The target is a TusA family sulfurtransferase from a Planctomycetaceae bacterium.

Target sequence: MNGRDGVDVDLIPHHDAWDAGDLACGPMLLALKGRLERLALGQVFQLVTRDEGAPVDVPAWCRLTGHRLLRAAHPYYHLERRKD

Starting antibody Fv: VH: QVQLVQSGAEVKKPGASVKVSCKASGYNFTYYFSHWVRQAPGQGLEWMGTIFQRVDLKNYAQKFQGRVSMTRDTSTSTVYMELSSLRYEDTAVYYCAREQFEISSDTYTYQYHGMDYWGQGTLVTVSS VL: QSVLTQPASVSGSPGQSITISCTGTSSDDVELYYVSWYQQHPGKAPKLMIYEVSKRPSGVSSRFSGSKSGNTASLTISGLQAEDEADYYCFSYYNYKTNVFGGGTKLTVL

In silico complex, binder last:
């Protein structure tokens, strides 16, 4: 039990992961963009971030960019790499 | 009362820039996206781009990339759209519209609400 | 030309039902996300009629309904009335790439 929803996040499949720690939203999302670009289409990325804005800002970023938000349970976010 | 009030009509020459404002009232500005949509005379609606209000996140239609800049000022609850290198084809009514940001608490999925409130439109005429 | 294709016009008689389609291209694995529909009377700003494929905002008549199947979204207007005569636009986050309006459909009530 590792996320807000009680699901064991270690059981959620992902191809790569990054713990962004307390990195502020702007620098964090810029780095996330670069990290997602290294994945193949359809691959899943686990983002761990403790930035207090992330519950709002990560989903908003996914809405704007088209990367699919598969699960959001702060501090854990699972994102699927989609077309540019 | 939710309102989006846009700046007044503008007449510009080719090659100039225009900056249209959209002042929001009656809601918590920071939890919304703002869209800009234009409509040339006798034509359909054309999406130009979207900006999120809480943090500086943007997505522009490829057609306008390099010519459009969307900004916000959260202290005055105002969004701006600036279009540069104006051409005769840019003559249109320019609308701002809001989209509510919401994440479902049980599925953690984005709850799409559409563009529920629109500004009154700003006519921009490009002529020599 | 929009990548979302709508018929240029549709018509119906008062009391009938009509359906307006909004179809993505068949050349990709197309998926329409965040689908909404807008009504526009001449000289007016668009009005939201349907959001998230099939939901109605408060104040919109239950005569308006929406659905999606594959890469096609549909707006259905039942009990057609004279005031329904307007232009109708679909809007979608299209093919994981961009927001886009359909080309629009002029509805005539005969």
């Amino acid at each position: 039990m590792n996320g807000r929803d009680g699901v064991d996040v270690d059981l959620i499949p992902h191809h790569d992961a990054w713990d962004a720690g307390d990195l502020a939203c702007g620098p964090m999302l810029l780095a996330l963009k670069g990290r997602l670009e290294r994945l193949a289409l359809g691959q899943v990325f686990q983002l761990v971030t403790r930035d207090e804005g992330a519950p709002v800002d990560v989903p908003a970023w996914c809405r704007l960019t088209g990367h699919r938000l598969l699960r959001a349970a702060h501090p854990y976010y699972h994102l699927e790499r989609r077309k540019d | 009362q939710v309102q989006l009030v846009q700046s007044g009509a503008e007449v510009k020459k080719p090659g100039a820039s225009v900056k249209v404002s959209c002042k929001a009232s009656g809601y918590n500005f920071t939890y919304y996206f703002s869209h800009w949509v234009r409509q040339a005379p006798g034509q359909g609606l054309e999406w130009m781009g979207t900006i999120f209000q809480r943090v500086d996140l943007k997505n522009y239609a490829q057609k306008f990339q390099g010519r459009v800049s969307m900004t916000r000022d959260t202290s005055t609850s105002t969004v701006y759209m600036e279009l540069s290198s104006l051409r005769y084809e840019d003559t249109a009514v320019y609308y701002c519209a809001r989209e509510q940001f919401e994440i479902s608490s049980d599925t953690y999925t984005y709850q799409y609400h559409g563009m529920d409130y629109w500004g009154q439109g700003t006519l921009v005429t490009v002529s020599s | 030309q929009s990548v979302l294709t709508q018929p240029a016009s549709v018509s119906g008689s008062p009391g009938q039902s009509i359906t307006i389609s909004c179809t993505g291209t068949s050349s990709d694995d197309v998926e329409l996300y965040y689908v909404s529909w807008y009504q526009q009377h001449p000289g007016k700003a668009p009005k939201l009629m349907i959001y998230e494929v099939s939901k109605r905002p408060s104040g919109v008549s239950s005569r308006f309904s929406g659905s999606k199947s594959g890469n096609t979204a549909s707006l259905t207007i039942s009990g057609l009335q004279a005031e329904d005569e307007a232009d109708y636009y679909c809007f979608s986050y299209y093919n994981y790439k961009t927001n886009v309006f359909g080309g629009g459909t002029k509805l005539t009530v005969l």

All structures, and all gains, losses and neutral effects on binding, are computed estimates rather than measurements.

## Variant 1: L:Y93R

The predicted annotation for L:Y93R is affinity-neutral. (H: and L: mark the antibody's heavy and light chains, target residues have no prefix, and each chain is numbered sequentially.) In CDR-L3, the tyrosine hydrogen-bonds to the backbone of T65 and G66 and rests against G66, whereas the arginine only grazes R63 and G66. L:Y34 and L:N99 also let go of R63. New packing by H:R54 on D57, H:F101 on R63 and H:Y110 on C62 may offset these losses. The starting design remains the running best.

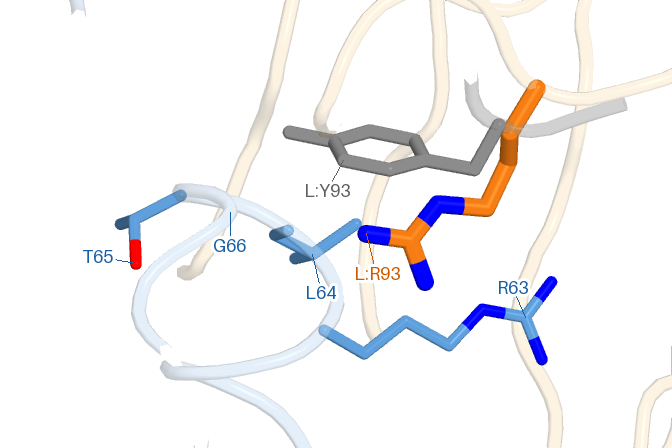
L:Y93R beside R63, L64, T65 and G66, with the old side chain in gray, the new one in orange and target residues in blue. The close-ups each come from a single predicted structure, whose polar contacts are dashed; some don't hold up in repeat predictions, and the text doesn't count them.

## Variant 2: H:Y108G

The computed binding call for H:Y108G is a gain. This CDR-H3 tyrosine packs against D5 and A72, while the glycine makes only glancing contact with P59, L69 and A72. The new interactions come from its neighbors: H:T107 forms a main-chain hydrogen bond with A72, and H:T109 settles against L69. Removing the ring may let the loop lie closer along this target strand. H:Y108G is carried forward in the running best.

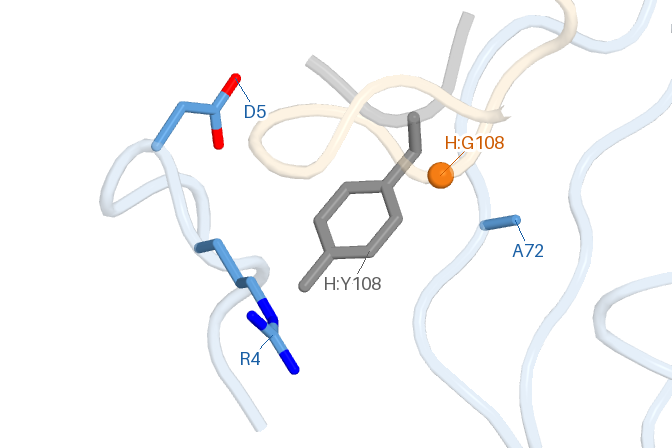
H:Y108G with target residues R4, D5 and A72.

## Variant 3: L:Y34E

The L:Y34E variant is expected to lose affinity for the target. In CDR-L1, tyrosine packing on R63 gives way to a glutamate salt bridge. H:Y110 gains contacts with P55 and P59, but H:L57 leaves L29, H:I103 leaves P59, and H:N59 loses its hydrogen bond to the L64 backbone. R63 already pairs with H:E99 in the starting design, so another acid may add too little to pay for the lost ring. The substitution is dropped.

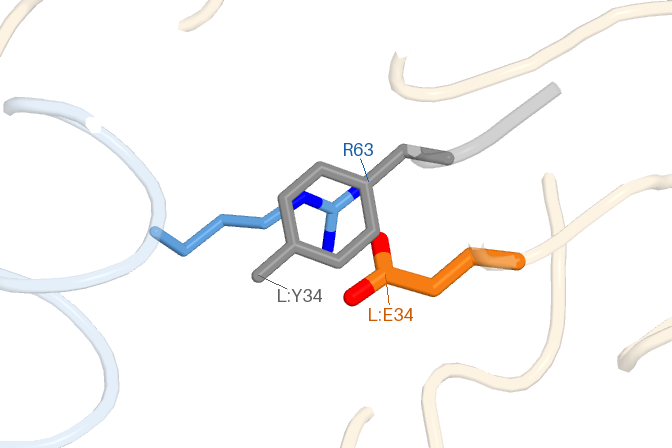
L:Y34E with target residue R63.

## Variant 4: L:Y93R

On the running best, which now carries H:Y108G, the predicted annotation for L:Y93R is affinity-reducing. The tyrosine's bonds to the T65 and G66 backbone disappear again. This time the arginine hydrogen-bonds to the R63 backbone, bringing two positive charges close together. The H:N59 bond to L64 and the packing of H:T109 on L69 and L:Y34 on R63 are also lost. Arginine helps in neither background, and its cost seems to depend on where it settles. L:Y93 stays.

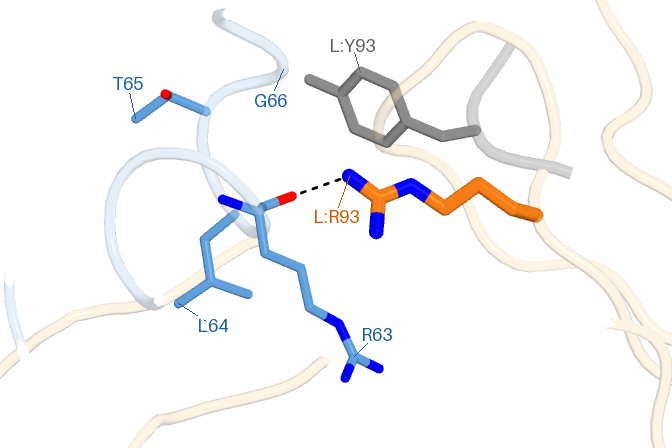
L:Y93R with target residues R63, L64, T65 and G66.

## Variant 5: H:Y110D

The modelled binding call for H:Y110D is a loss. The CDR-H3 tyrosine lies against R63, and the aspartate forms a salt bridge with it instead. H:Y112 picks up packing on R63, but L:Y34 loses it, H:L57 leaves L29, and L:Y93 no longer bonds to T65. As at L:Y34, an acid seems a poor trade for an aromatic ring, perhaps because a charged group is costly to strip of water. The running best is unchanged.

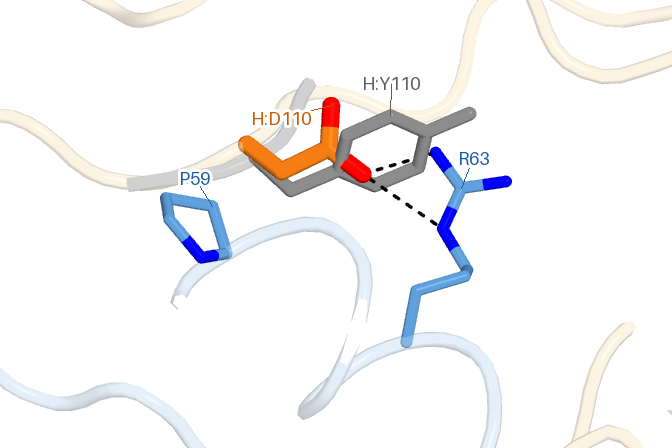
H:Y110D with target residues P59 and R63.

## Variant 6: L:N99F

The L:N99F variant is predicted to lose a great deal of affinity. The CDR-L3 asparagine hydrogen-bonds to R63, while phenylalanine can only pack against R63 and L64. CDR-H3 shifts as well: H:Y110 reaches L69 and H:Y112 bonds to the P59 backbone, but H:T107 releases A72, H:T109 leaves L69 and H:I103 leaves P59. A small polar residue probably fits beside R63 better than a bulky nonpolar one. L:N99 is retained.

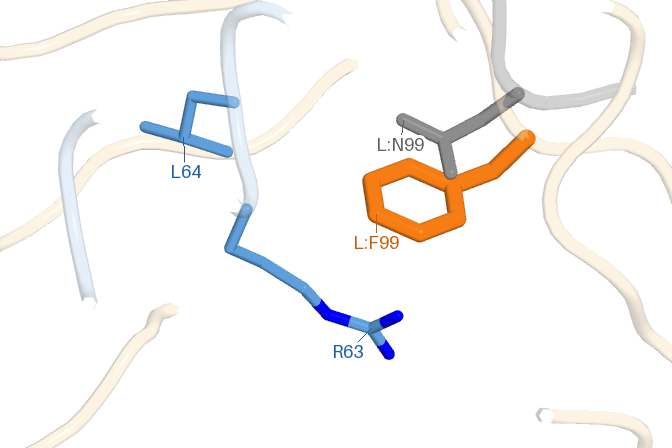
L:N99F with target residues R63 and L64.

## Variant 7: H:I103Y

The computed annotation for H:I103Y is affinity-enhancing. In CDR-H3, the isoleucine packs on P59, whereas the tyrosine lies against A72 and hydrogen-bonds to its backbone. The main-chain bond with A72 passes from H:T107 to H:G108, H:T109 swaps packing on L69 for a bond to its backbone, and H:Y110 leaves R63. A longer side chain with a polar tip appears to help fasten the loop to the target strand. The running best now carries H:I103Y+H:Y108G.

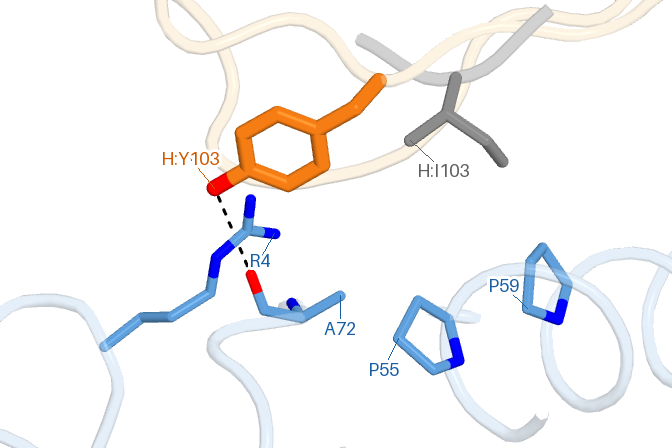
H:I103Y with target residues R4, P55, P59 and A72.

## Variant 8: L:Y96A

The predicted binding call for L:Y96A is no change. This CDR-L3 tyrosine hydrogen-bonds to R82 and packs against R82 and K83, and alanine keeps only the packing on R82. These residues lie in the target's C-terminal tail, where exposed contacts may be worth little. The substitution is not adopted.

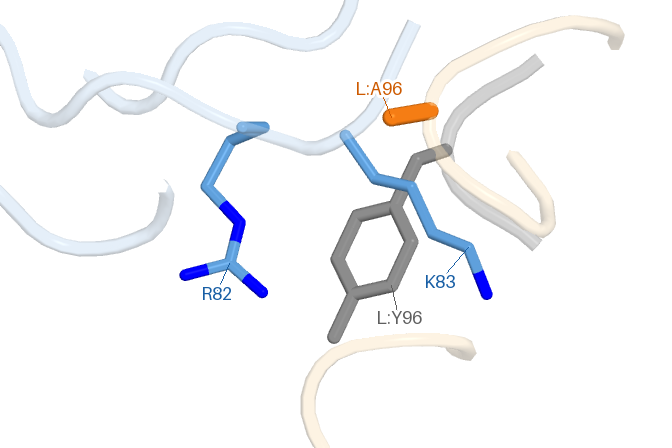
L:Y96A with target residues R82 and K83.

## Variant 9: H:Y112F

The H:Y112F variant is expected to keep the affinity of the running best. The CDR-H3 tyrosine packs on P59 and R63 and hydrogen-bonds to the P59 backbone. Phenylalanine preserves the packing without the bond, which suggests that the hydroxyl is dispensable. The running best keeps H:Y112.

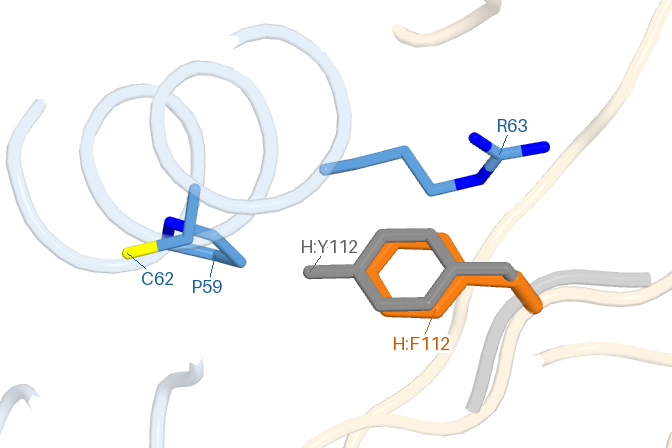
H:Y112F with target residues P59, C62 and R63.

## Variant 10: H:V55L

The modelled annotation for H:V55L is affinity-neutral. In CDR-H2, valine touches C25 and D57, while leucine touches only D57, and nearby H:L57 loses its contact with A60. The site seems to tolerate a slightly larger aliphatic side chain without rewarding it. H:V55 stays.

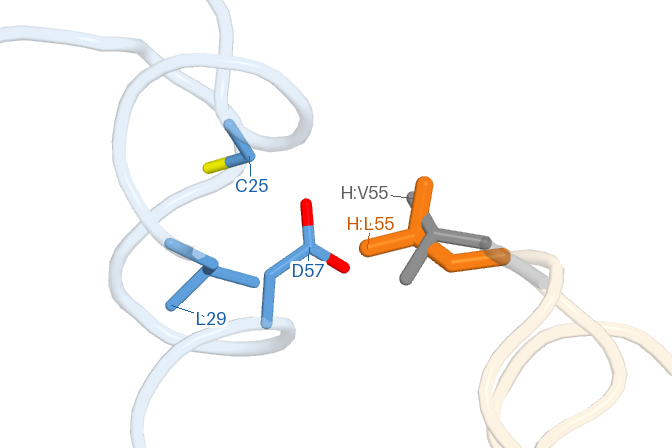
H:V55L with target residues C25, L29 and D57.

## Variant 11: H:R54H

The computed binding call for H:R54H is a loss. The CDR-H2 arginine forms a salt bridge with D57 and packs along V56 and D57. Histidine still touches and hydrogen-bonds to D57, but the salt bridge and V56 contact are gone, as is the H:T109 bond to L69. Shorter and mostly uncharged, histidine probably complements the aspartate less well. H:R54 is retained.

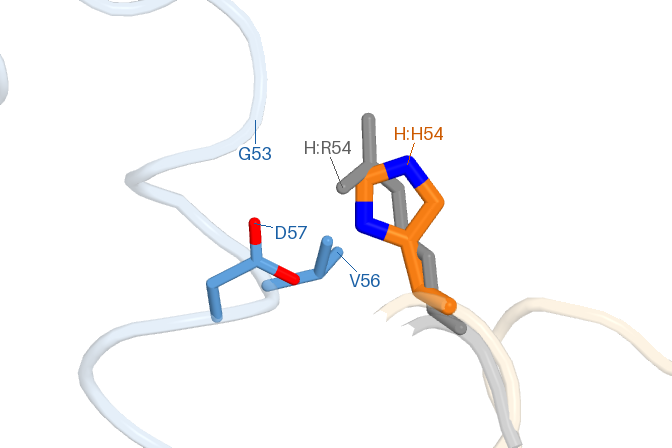
H:R54H with target residues G53, V56 and D57.

## Variant 12: H:F101I

The H:F101I variant is predicted to bind more weakly. The CDR-H3 phenylalanine spans V56, P59 and A60 on the target helix, whereas isoleucine reaches only P59 and A60. A salt bridge appears elsewhere, between L:E31 and R82, but does not make up the difference. This nonpolar patch seems to need the breadth of a ring. The running best is unchanged.

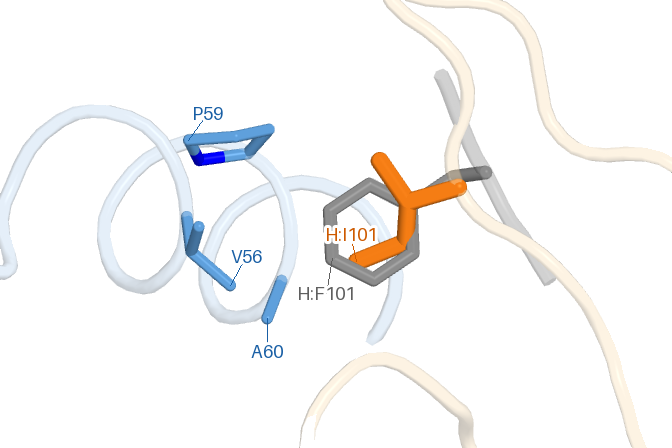
H:F101I with target residues V56, P59 and A60.

## Variant 13: H:Y112V

The predicted annotation for H:Y112V is strongly affinity-reducing. Valine gives up the tyrosine's packing and hydrogen bond at P59 and hardly reaches R63. H:Y103 moves onto P59 and H:Y110 onto R63, while H:V55 leaves C25, H:F101 leaves V56 and H:T109 releases L69. Since phenylalanine is tolerated here, the ring is likely what matters, both covering the helix and supporting the surrounding loop. The substitution is dropped.

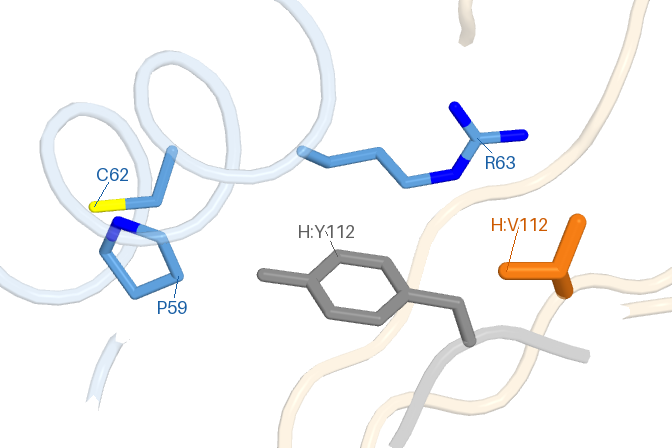
H:Y112V with target residues P59, C62 and R63.

## Variant 14: L:N99Y

The modelled binding call for L:N99Y is a loss. Like asparagine, tyrosine hydrogen-bonds to R63, and it adds packing and a bond to that residue's backbone. The L:E31 salt bridge with R82 also appears. These richer contacts do not explain the outcome. Both aromatics tried here fare worse than asparagine, so bulk may be the problem, and L:N99 stays.

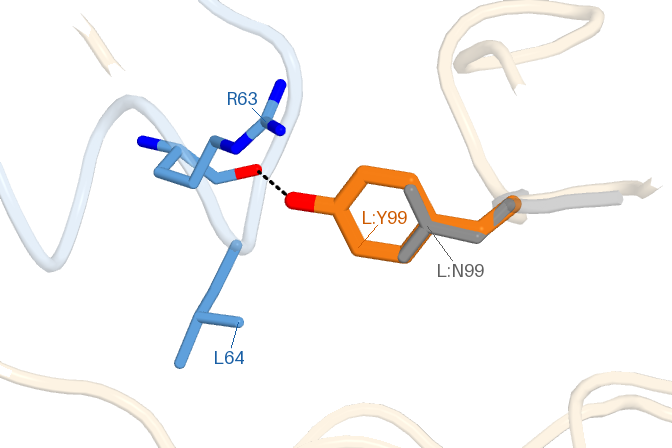
L:N99Y with target residues R63 and L64.

## Variant 15: H:G108L

The H:G108L variant is expected to match the affinity of the running best. Leucine keeps the glycine's main-chain hydrogen bond with A72 and adds packing on R71, while H:T109 loses its bond to L69. Glycine is therefore not essential in this background, and the backbone pairing may count for more than side-chain size. H:G108 is retained.

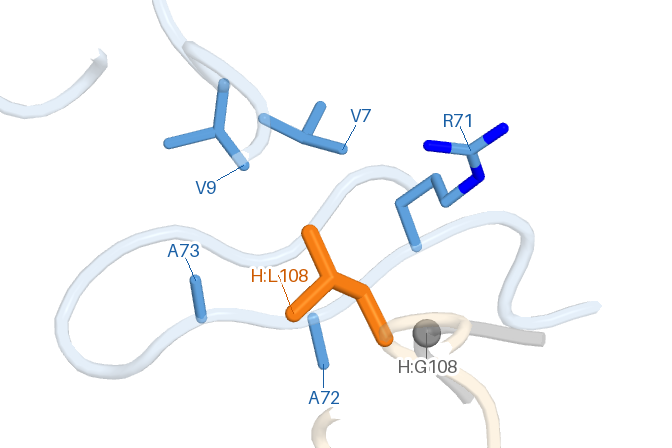
H:G108L with target residues V7, V9, R71, A72 and A73.

## Overall best

The best design carries H:I103Y+H:Y108G. It is predicted to bind far better than the starting design, and its modelled interface is confident.

Final sequence: VH: QVQLVQSGAEVKKPGASVKVSCKASGYNFTYYFSHWVRQAPGQGLEWMGTIFQRVDLKNYAQKFQGRVSMTRDTSTSTVYMELSSLRYEDTAVYYCAREQFEYSSDTGTYQYHGMDYWGQGTLVTVSS VL: QSVLTQPASVSGSPGQSITISCTGTSSDDVELYYVSWYQQHPGKAPKLMIYEVSKRPSGVSSRFSGSKSGNTASLTISGLQAEDEADYYCFSYYNYKTNVFGGGTKLTVL

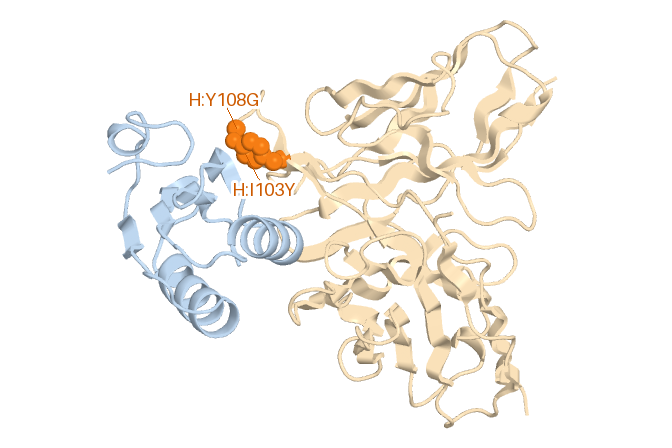
The final complex, with the target in pale blue, the binder in pale orange and the side chains that differ from the start as orange spheres.

## What the predictions favor

The predictions favor aromatic cover of the target helix from V56 to R63: phenylalanine at H:101, and tyrosine or phenylalanine at H:112. Smaller branched side chains do worse at both positions. H:Y31, H:F33, H:F52 and H:L57 also pack on this helix, although none is varied here.

D57 is best met by arginine at H:54. Around R63, the models favor keeping the H:E99 salt bridge, a small polar residue at L:99, and tyrosines at L:34, L:93 and H:110. Changes to avoid are acids at L:34 or H:110, aromatics at L:99 and arginine at L:93.

Both predicted gains come with backbone hydrogen bonds between CDR-H3 and the strand from L69 to A72. This arrangement favors tyrosine at H:103 and glycine over tyrosine at H:108, where leucine is also tolerated. H:55 accepts valine or leucine, and the L:96 side chain, facing the target's tail, appears to matter little.